# Minibinder design against a bacterial nucleotidyl transferase domain

The target was a bacterial protein containing a polymerase nucleotidyl transferase domain, and the sequence used may represent just one domain of it.

Target sequence: MVDPTVVTVVRNYLQTLHDYGLEVRFGVVFGSWGHGKADEWSDIDLLVVSPRFDNQRNRRDVDLLWRLAARSDSRIEPIPCGERQWLEDNSSAIVEIARREGEPIHLPGQDNVVDAQNK

Starting binder, a 63-residue minibinder: MSPRSLFRAIARALADAGLPFEIFLRFRKYKRRVKRAARRDPRRVREVLSELLNFAKEVIKNN

Structure prediction before any mutation:
């Protein structure tokens, strides 16, 4: 069970990314915070799932991930993940860990109406 | 100011300066060093934070 304060921090970070123009589907908290074994110095390992990462990693988008993480909460370690990668890629150990053990976090106030159309 | 609070303040200062991704890669190395120090040898935490502060001052000064 992920600490509610971490959930709040992550939701705000994802919203900030959205406000700066990076389309985010959701985030996935994994690692020590995903297992409830974190301490004060533990990173918040966060997979950021976005269609912007499906084809190529734009340097500007990667810069934004890290700059806003440092500004929002320096514990956040953002990892870009494509939307297709999340759905289909079985070659990344990090993605597999996030799928198996991670907690999905959606943007504040966003229902899953759009995602409900994707069965 | 606690070491964690100082670390967060430095991170925020770097972010506010609008510096490029390469600077955050170097900051990430400091982040990992602080984490390792806090867990293995807490006396080194302030040493690493001093190095990080000097790095941040130099980088912000030089843009």

The target site comprised a helical face (Arg59, Val62, Asp63, Trp66, Arg67, Ala70 and Arg71), the strand residue Glu77, and the loop residues Asp39 to Asp43 and Ser74. All structures and binding effects were computed, not measured. Each design was made from, and compared with, the best one so far, called the baseline. Substitutions always refer to the binder.

## 1. R4T

Arg4 lay in the binder's first helix, and had no assignable contacts because the starting design could not be placed reliably on the target. Predicted binding was essentially unchanged by threonine. The binding mode remained undefined, and the starting design stayed as the baseline.

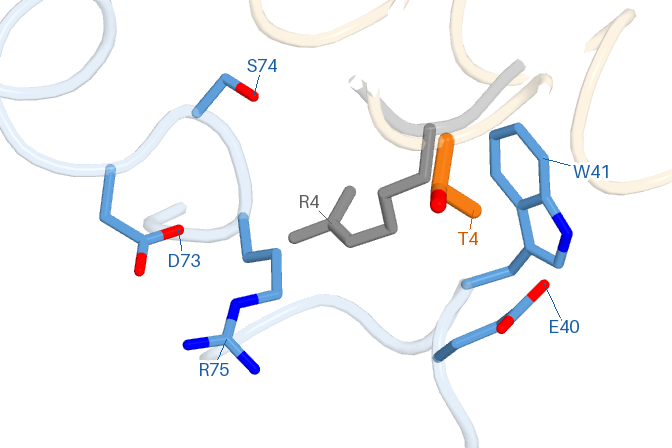
R4T near target Glu40, Trp41, Ser74 and Arg75, with the old side chain in gray, the new one in orange and target residues in blue. Here and below, any dashes link polar atoms that lie close in one sampled model; the discussion ignores those that don't recur across predictions.

## 2. F21A

Phe21, at the start of the second helix, likewise had no known partners. Alanine was predicted to stabilize the complex greatly, and this design became the baseline. A defined binding mode appeared, with Ala21 against target Val62 and Trp66 and its backbone hydrogen-bonded to Asp63. The phenyl ring may have kept the binder from settling against this helix.

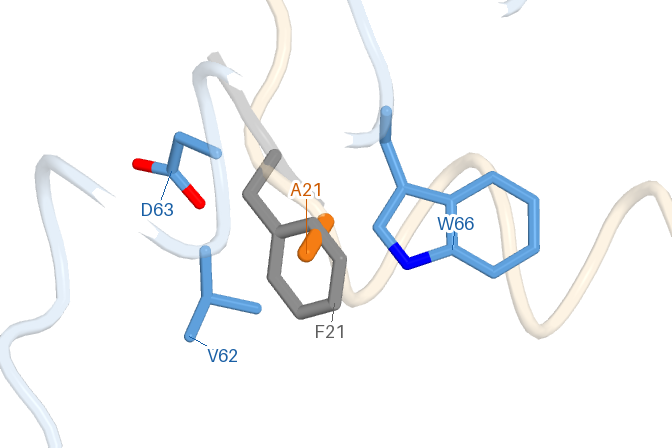
F21A with target Val62, Asp63 and Trp66.

## 3. R4E/A15V/A21K/K57F

Arg4 sat near the like-charged target Arg75, and Ala15, in the first helix, rested against Arg67 and Arg71. Ala21 met Val62, Asp63 and Trp66, while Lys57, in the third helix, had no lasting contact. The design was a much poorer predicted binder and was dropped. It could no longer be placed reliably. Crowding at position 15 or 21 was plausible, but no substitution was isolated.

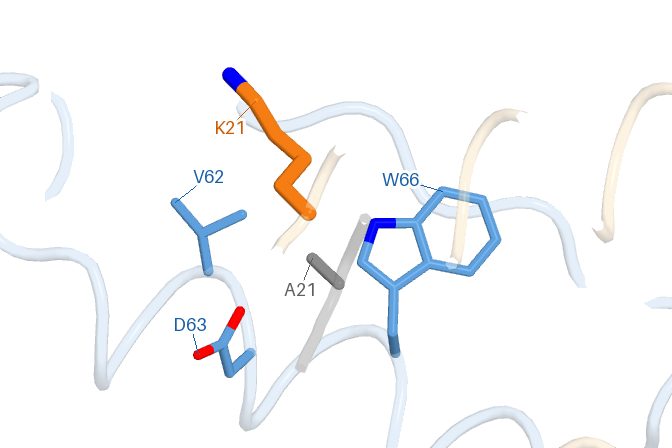
A21K with target Val62, Asp63 and Trp66.

## 4. P20S/A21K/R33S/R40K

Loop residue Pro20 grazed target Asp63 and Arg67, and Ala21 lay against Val62 and Trp66. Arg33 and Arg40, in the second helix, had no regular partners. Together the substitutions were predicted to destabilize the complex severely, and none was kept. The binding mode again dissolved. Lys21 was shared with design 3, hinting that its long, charged side chain suited this partly hydrophobic spot poorly.

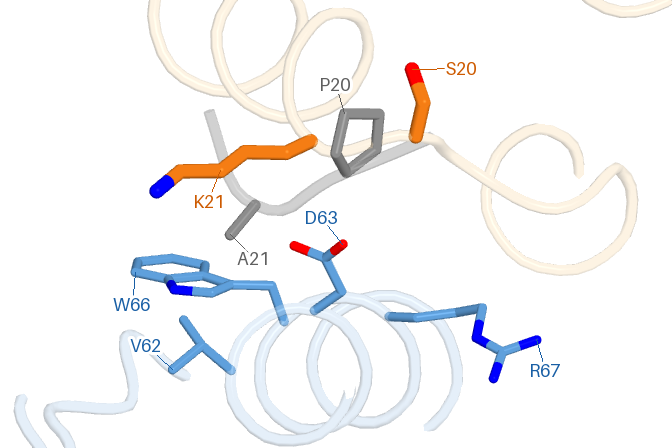
A21K and P20S with target Val62, Asp63, Trp66 and Arg67.

## 5. D16W

Asp16, in the first helix, formed a salt bridge with target Arg71. Tryptophan made a poorer predicted binder, so aspartate stayed. Trp16 found no consistent partner, and binder Arg12 also lost touch with Arg71. The carboxylate had probably held that arginine in place and offset the positive charge of Arg12.

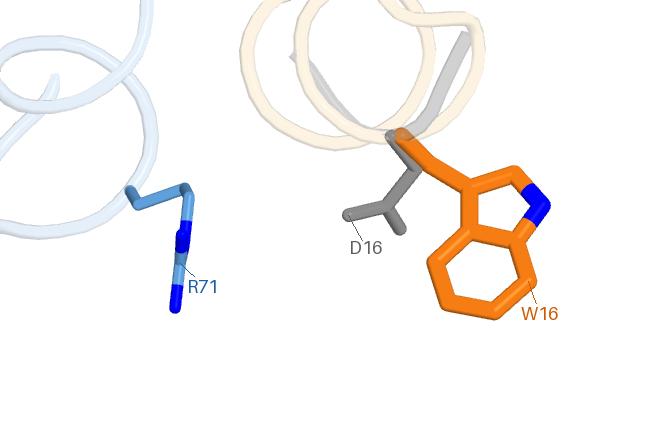
D16W with target Arg71.

## 6. A11H/F24H/R28Q/R32F

Ala11, in the first helix, touched target Ala70. Along the second helix, Phe24 covered Trp66, Arg67 and Ala70, Arg28 leaned on Glu77, and Arg32 formed a salt bridge with it. A large destabilization of the complex was predicted, and the baseline stood.

His11 hydrogen-bonded to target Ser74, His24 to Trp66 and Gln28 to Glu77. However, His24 no longer reached Arg67 or Ala70, and Phe32 had no partner. The new hydrogen bonds apparently could not make up for the lost packing and charge pairing.

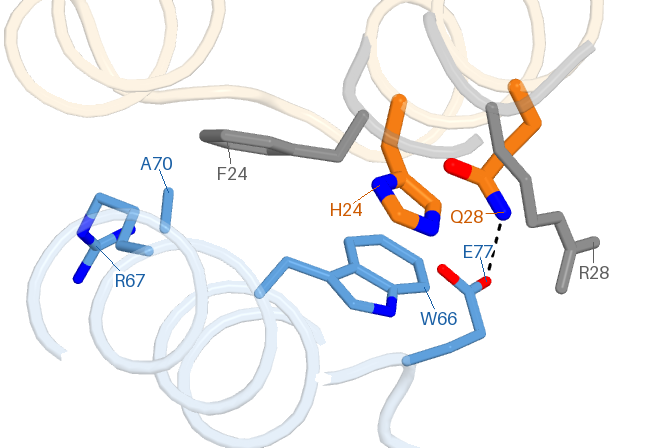
F24H and R28Q with target Trp66, Arg67, Ala70 and Glu77.

## 7. F24V

The ring of Phe24 spanned target Trp66, Arg67 and Ala70. Valine alone produced a far poorer predicted binder and was not retained. No reliable binding mode survived. Valine is hydrophobic too, but was probably too short to cover this patch, and its branched side chain suits helices less well.

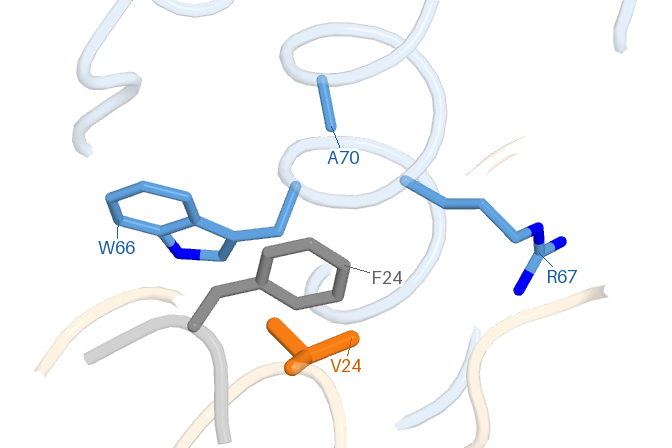
F24V with target Trp66, Arg67 and Ala70.

## 8. L19A

Leu19, in the loop between the first two helices, hydrogen-bonded to target Arg67 through its backbone. Alanine was predicted to stabilize the complex and was carried into the baseline. The hydrogen bond persisted, while binder Phe7 lost contact with target Trp41. The leucine side chain seemed dispensable, but the contacts did not explain the gain.

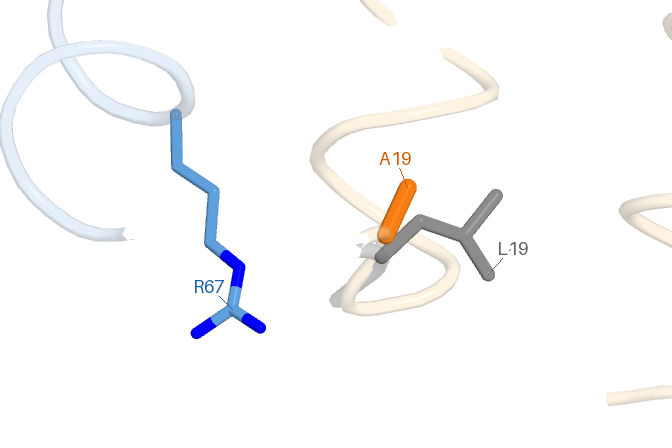
L19A with target Arg67.

## 9. A19P

Ala19 made the same backbone hydrogen bond to target Arg67. With proline, the design was a much poorer predicted binder, and alanine remained. Pro19 lost that bond, and binder Gly18 and Ala15 also parted from Arg67, although Ala11 gained contact with Ser74. Proline restricts backbone geometry and likely bent the loop away from the arginine.

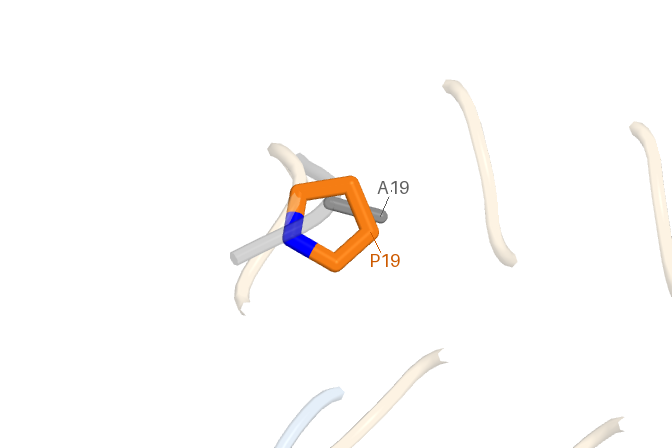
Close-up of A19P, with no target residue near enough to be drawn.

## 10. R4Q/L25Y/K29R/N54S

Arg4 was close to the positive target Arg75, and Leu25, in the second helix, lay against Trp66. Lys29 and Asn54, in the second and third helices, had no lasting contacts. The result was a better predicted binder, and all four substitutions entered the baseline.

Gln4 now rested on target Trp41, Tyr25 stayed against Trp66, and Arg29 and Ser54 remained uninvolved. Binder Phe7 regained Trp41, and Arg39 formed a salt bridge with target Asp39. Relief of charge repulsion and aromatic packing may both have helped, though their effects could not be separated.

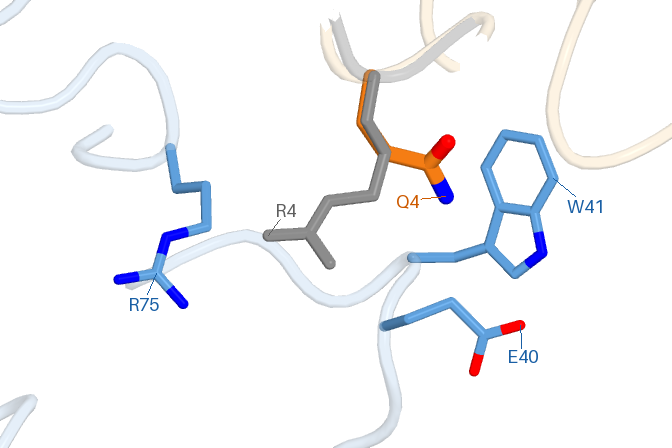
R4Q with target Glu40, Trp41 and Arg75.

## 11. A11L/R12Q/A21H/F24G

Ala11 touched target Ala70, and Arg12 lay against Arg71 despite their like charges. Ala21 contacted Val62, Asp63 and Trp66, and Phe24 covered Trp66, Arg67 and Ala70. This combination was predicted to destabilize the complex greatly and was discarded. The binder's position became uncertain. Loss of the Phe24 ring was the likeliest cause, since F24V alone had done the same.

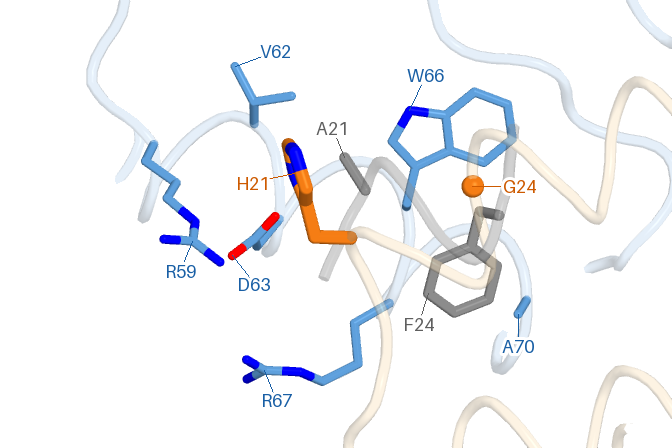
A21H and F24G with target Arg59, Val62, Asp63, Trp66, Arg67 and Ala70.

## 12. S5A/A9V/A21H/F55W

Ser5 and Ala9, in the first helix, and Phe55, in the third, had no regular target partners. Ala21 touched target Val62 and Trp66, with a backbone hydrogen bond to Asp63. The substitutions were predicted to stabilize the complex, making this the new baseline.

His21 kept alanine's contacts, reached Arg59 and added a hydrogen bond to Asp63. Position 21 could therefore hold a ring, perhaps because histidine, unlike phenylalanine, offered a polar partner to the aspartate. Ala5, Val9 and Trp55 stayed off the target but could have affected the fold, so histidine could not take sole credit.

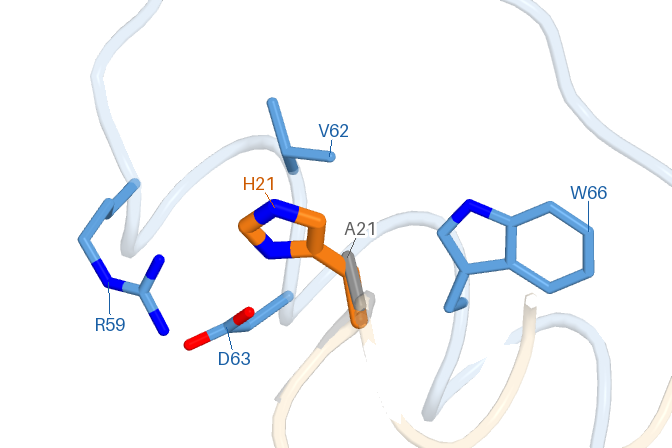
A21H with target Arg59, Val62, Asp63 and Trp66.

## 13. Q4R/A19E/H21L/E22Q

Gln4 touched target Trp41 and hydrogen-bonded to the Glu40 backbone, and Ala19 held Arg67. His21 engaged Arg59, Val62, Asp63 and Trp66. Glu22, in the second helix, formed a salt bridge with Arg59 while lying near the like-charged Asp63. A far poorer predicted binder resulted, and the baseline was kept.

Arg4 returned to the like-charged Arg75, Glu19 only brushed Arg59, Leu21 retained just Val62, and Gln22 had no partner. Binder Ala15 and Ala17 made new backbone bonds to Arg67, but these apparently did not offset the losses.

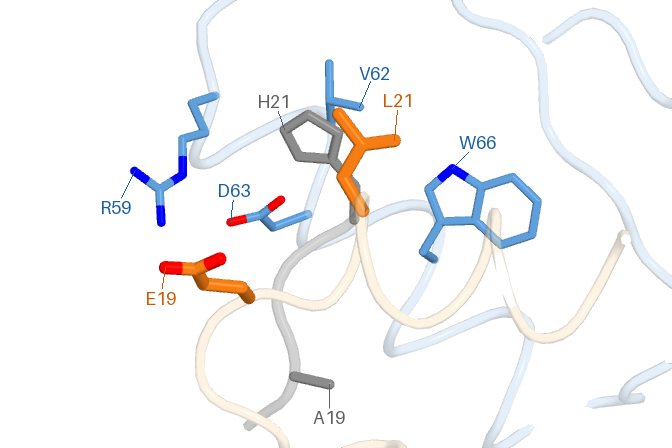
H21L and A19E with target Arg59, Val62, Asp63 and Trp66.

## 14. A38V

Ala38, late in the second helix, rested against target Trp41. Valine left the predicted stability of the complex about the same and was not adopted. Val38 still touched Trp41, but binder Val34 no longer did, suggesting that the extra bulk merely traded one contact for another.

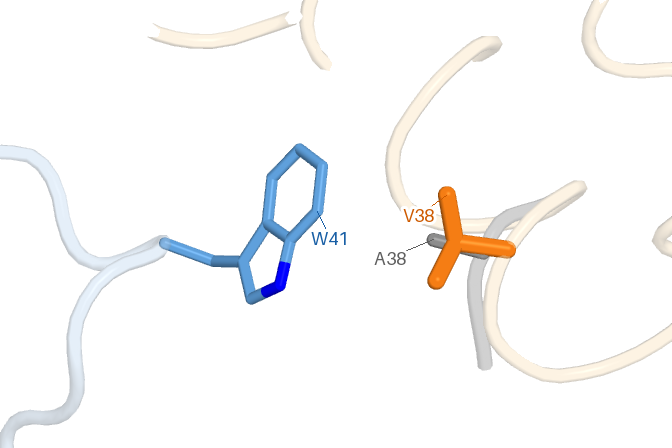
A38V with target Trp41.

## 15. A19E/K31R/R32K/K35R

Ala19 bonded to target Arg67. In the second helix, Lys31 formed salt bridges with Asp43 and Glu77 and a hydrogen bond to the Ser74 backbone, Arg32 paired with Glu77, and Lys35 lay on Trp41. The complex was predicted to be strongly destabilized, and the set was rejected.

Glu19 paired with target Arg59 but neared Asp63, and binder Ala15, Gly18 and Glu19 all lacked the earlier contacts with Arg67. Arg31 kept Asp43 and Ser74, and Arg35 added a salt bridge to Asp39, but neither Arg31 nor Lys32 reached Glu77. The shifted loop and the charge-preserving swaps could each have contributed.

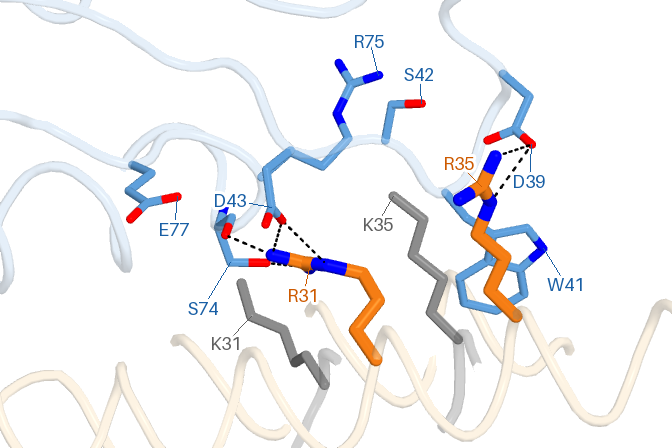
K31R and K35R with target Asp39, Trp41, Asp43, Ser74, Arg75 and Glu77.

## 16. Q4K/A11F/A15G/A38E

Gln4 contacted target Glu40 and Trp41, Ala11 touched Ala70, Ala15 met Arg67 and Arg71, and Ala38 rested on Trp41. The design was a much poorer predicted binder and did not replace the baseline.

Lys4 and Gly15 made only glancing contacts, while Glu38 stayed on Trp41. Phe11 spread across target Trp66, Ala69, Ala70 and Ser74, and binder Phe24 lost Ala70. The new ring may have displaced Phe24, and glycine may have loosened the first helix.

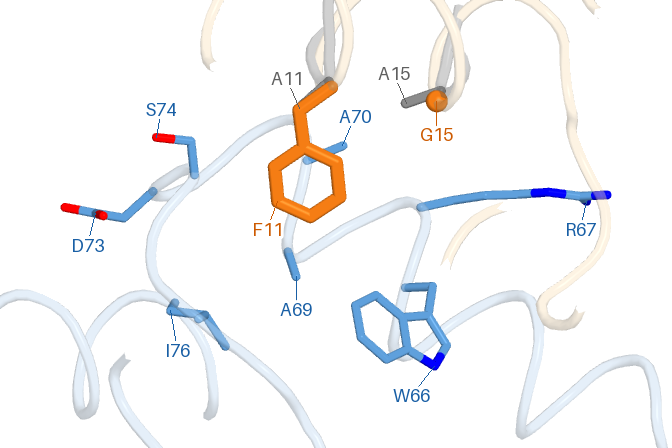
A11F and A15G with target Trp66, Arg67, Ala69, Ala70 and Ser74.

## The best design and what the target wants

Design 12 was the best overall, a far better predicted binder than the start, with a confidently modelled interface. It carried R4Q/S5A/A9V/L19A/F21H/L25Y/K29R/N54S/F55W.

Final binder: MSPQALFRVIARALADAGAPHEIFYRFRRYKRRVKRAARRDPRRVREVLSELLSWAKEVIKNN

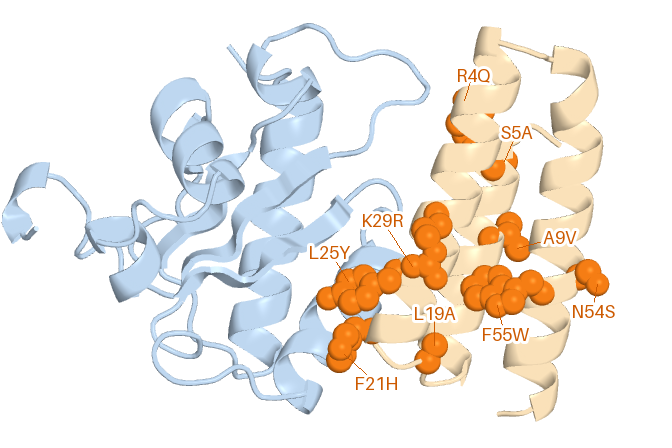
The whole final complex, with the target in pale blue, the binder in pale orange and side chains that differ from the start as orange spheres.

On the target's helical face, the predictions favored phenylalanine at binder position 24 over Trp66, Arg67 and Ala70, alanine or histidine at 21, and aspartate at 16 opposite Arg71. They also favored alanine at 19, in a loop presenting its backbone to Arg67. Single substitutions argued against Phe21, Val24, Pro19 and Trp16.

Evidence elsewhere came mostly from combined substitutions. The favored designs kept alanine at binder positions 11 and 15, Glu22 against target Arg59, and Lys31 and Arg32 against the acidic patch of Asp43 and Glu77. Neutral Gln4 joined Pro3, Phe7, Val34, Lys35 and Ala38 around target Trp41, where extra bulk at 38 brought no predicted gain. More tentatively, the predictions disfavored positive charge at 4, bulk at 11, glutamate at 19 and lysine at 21.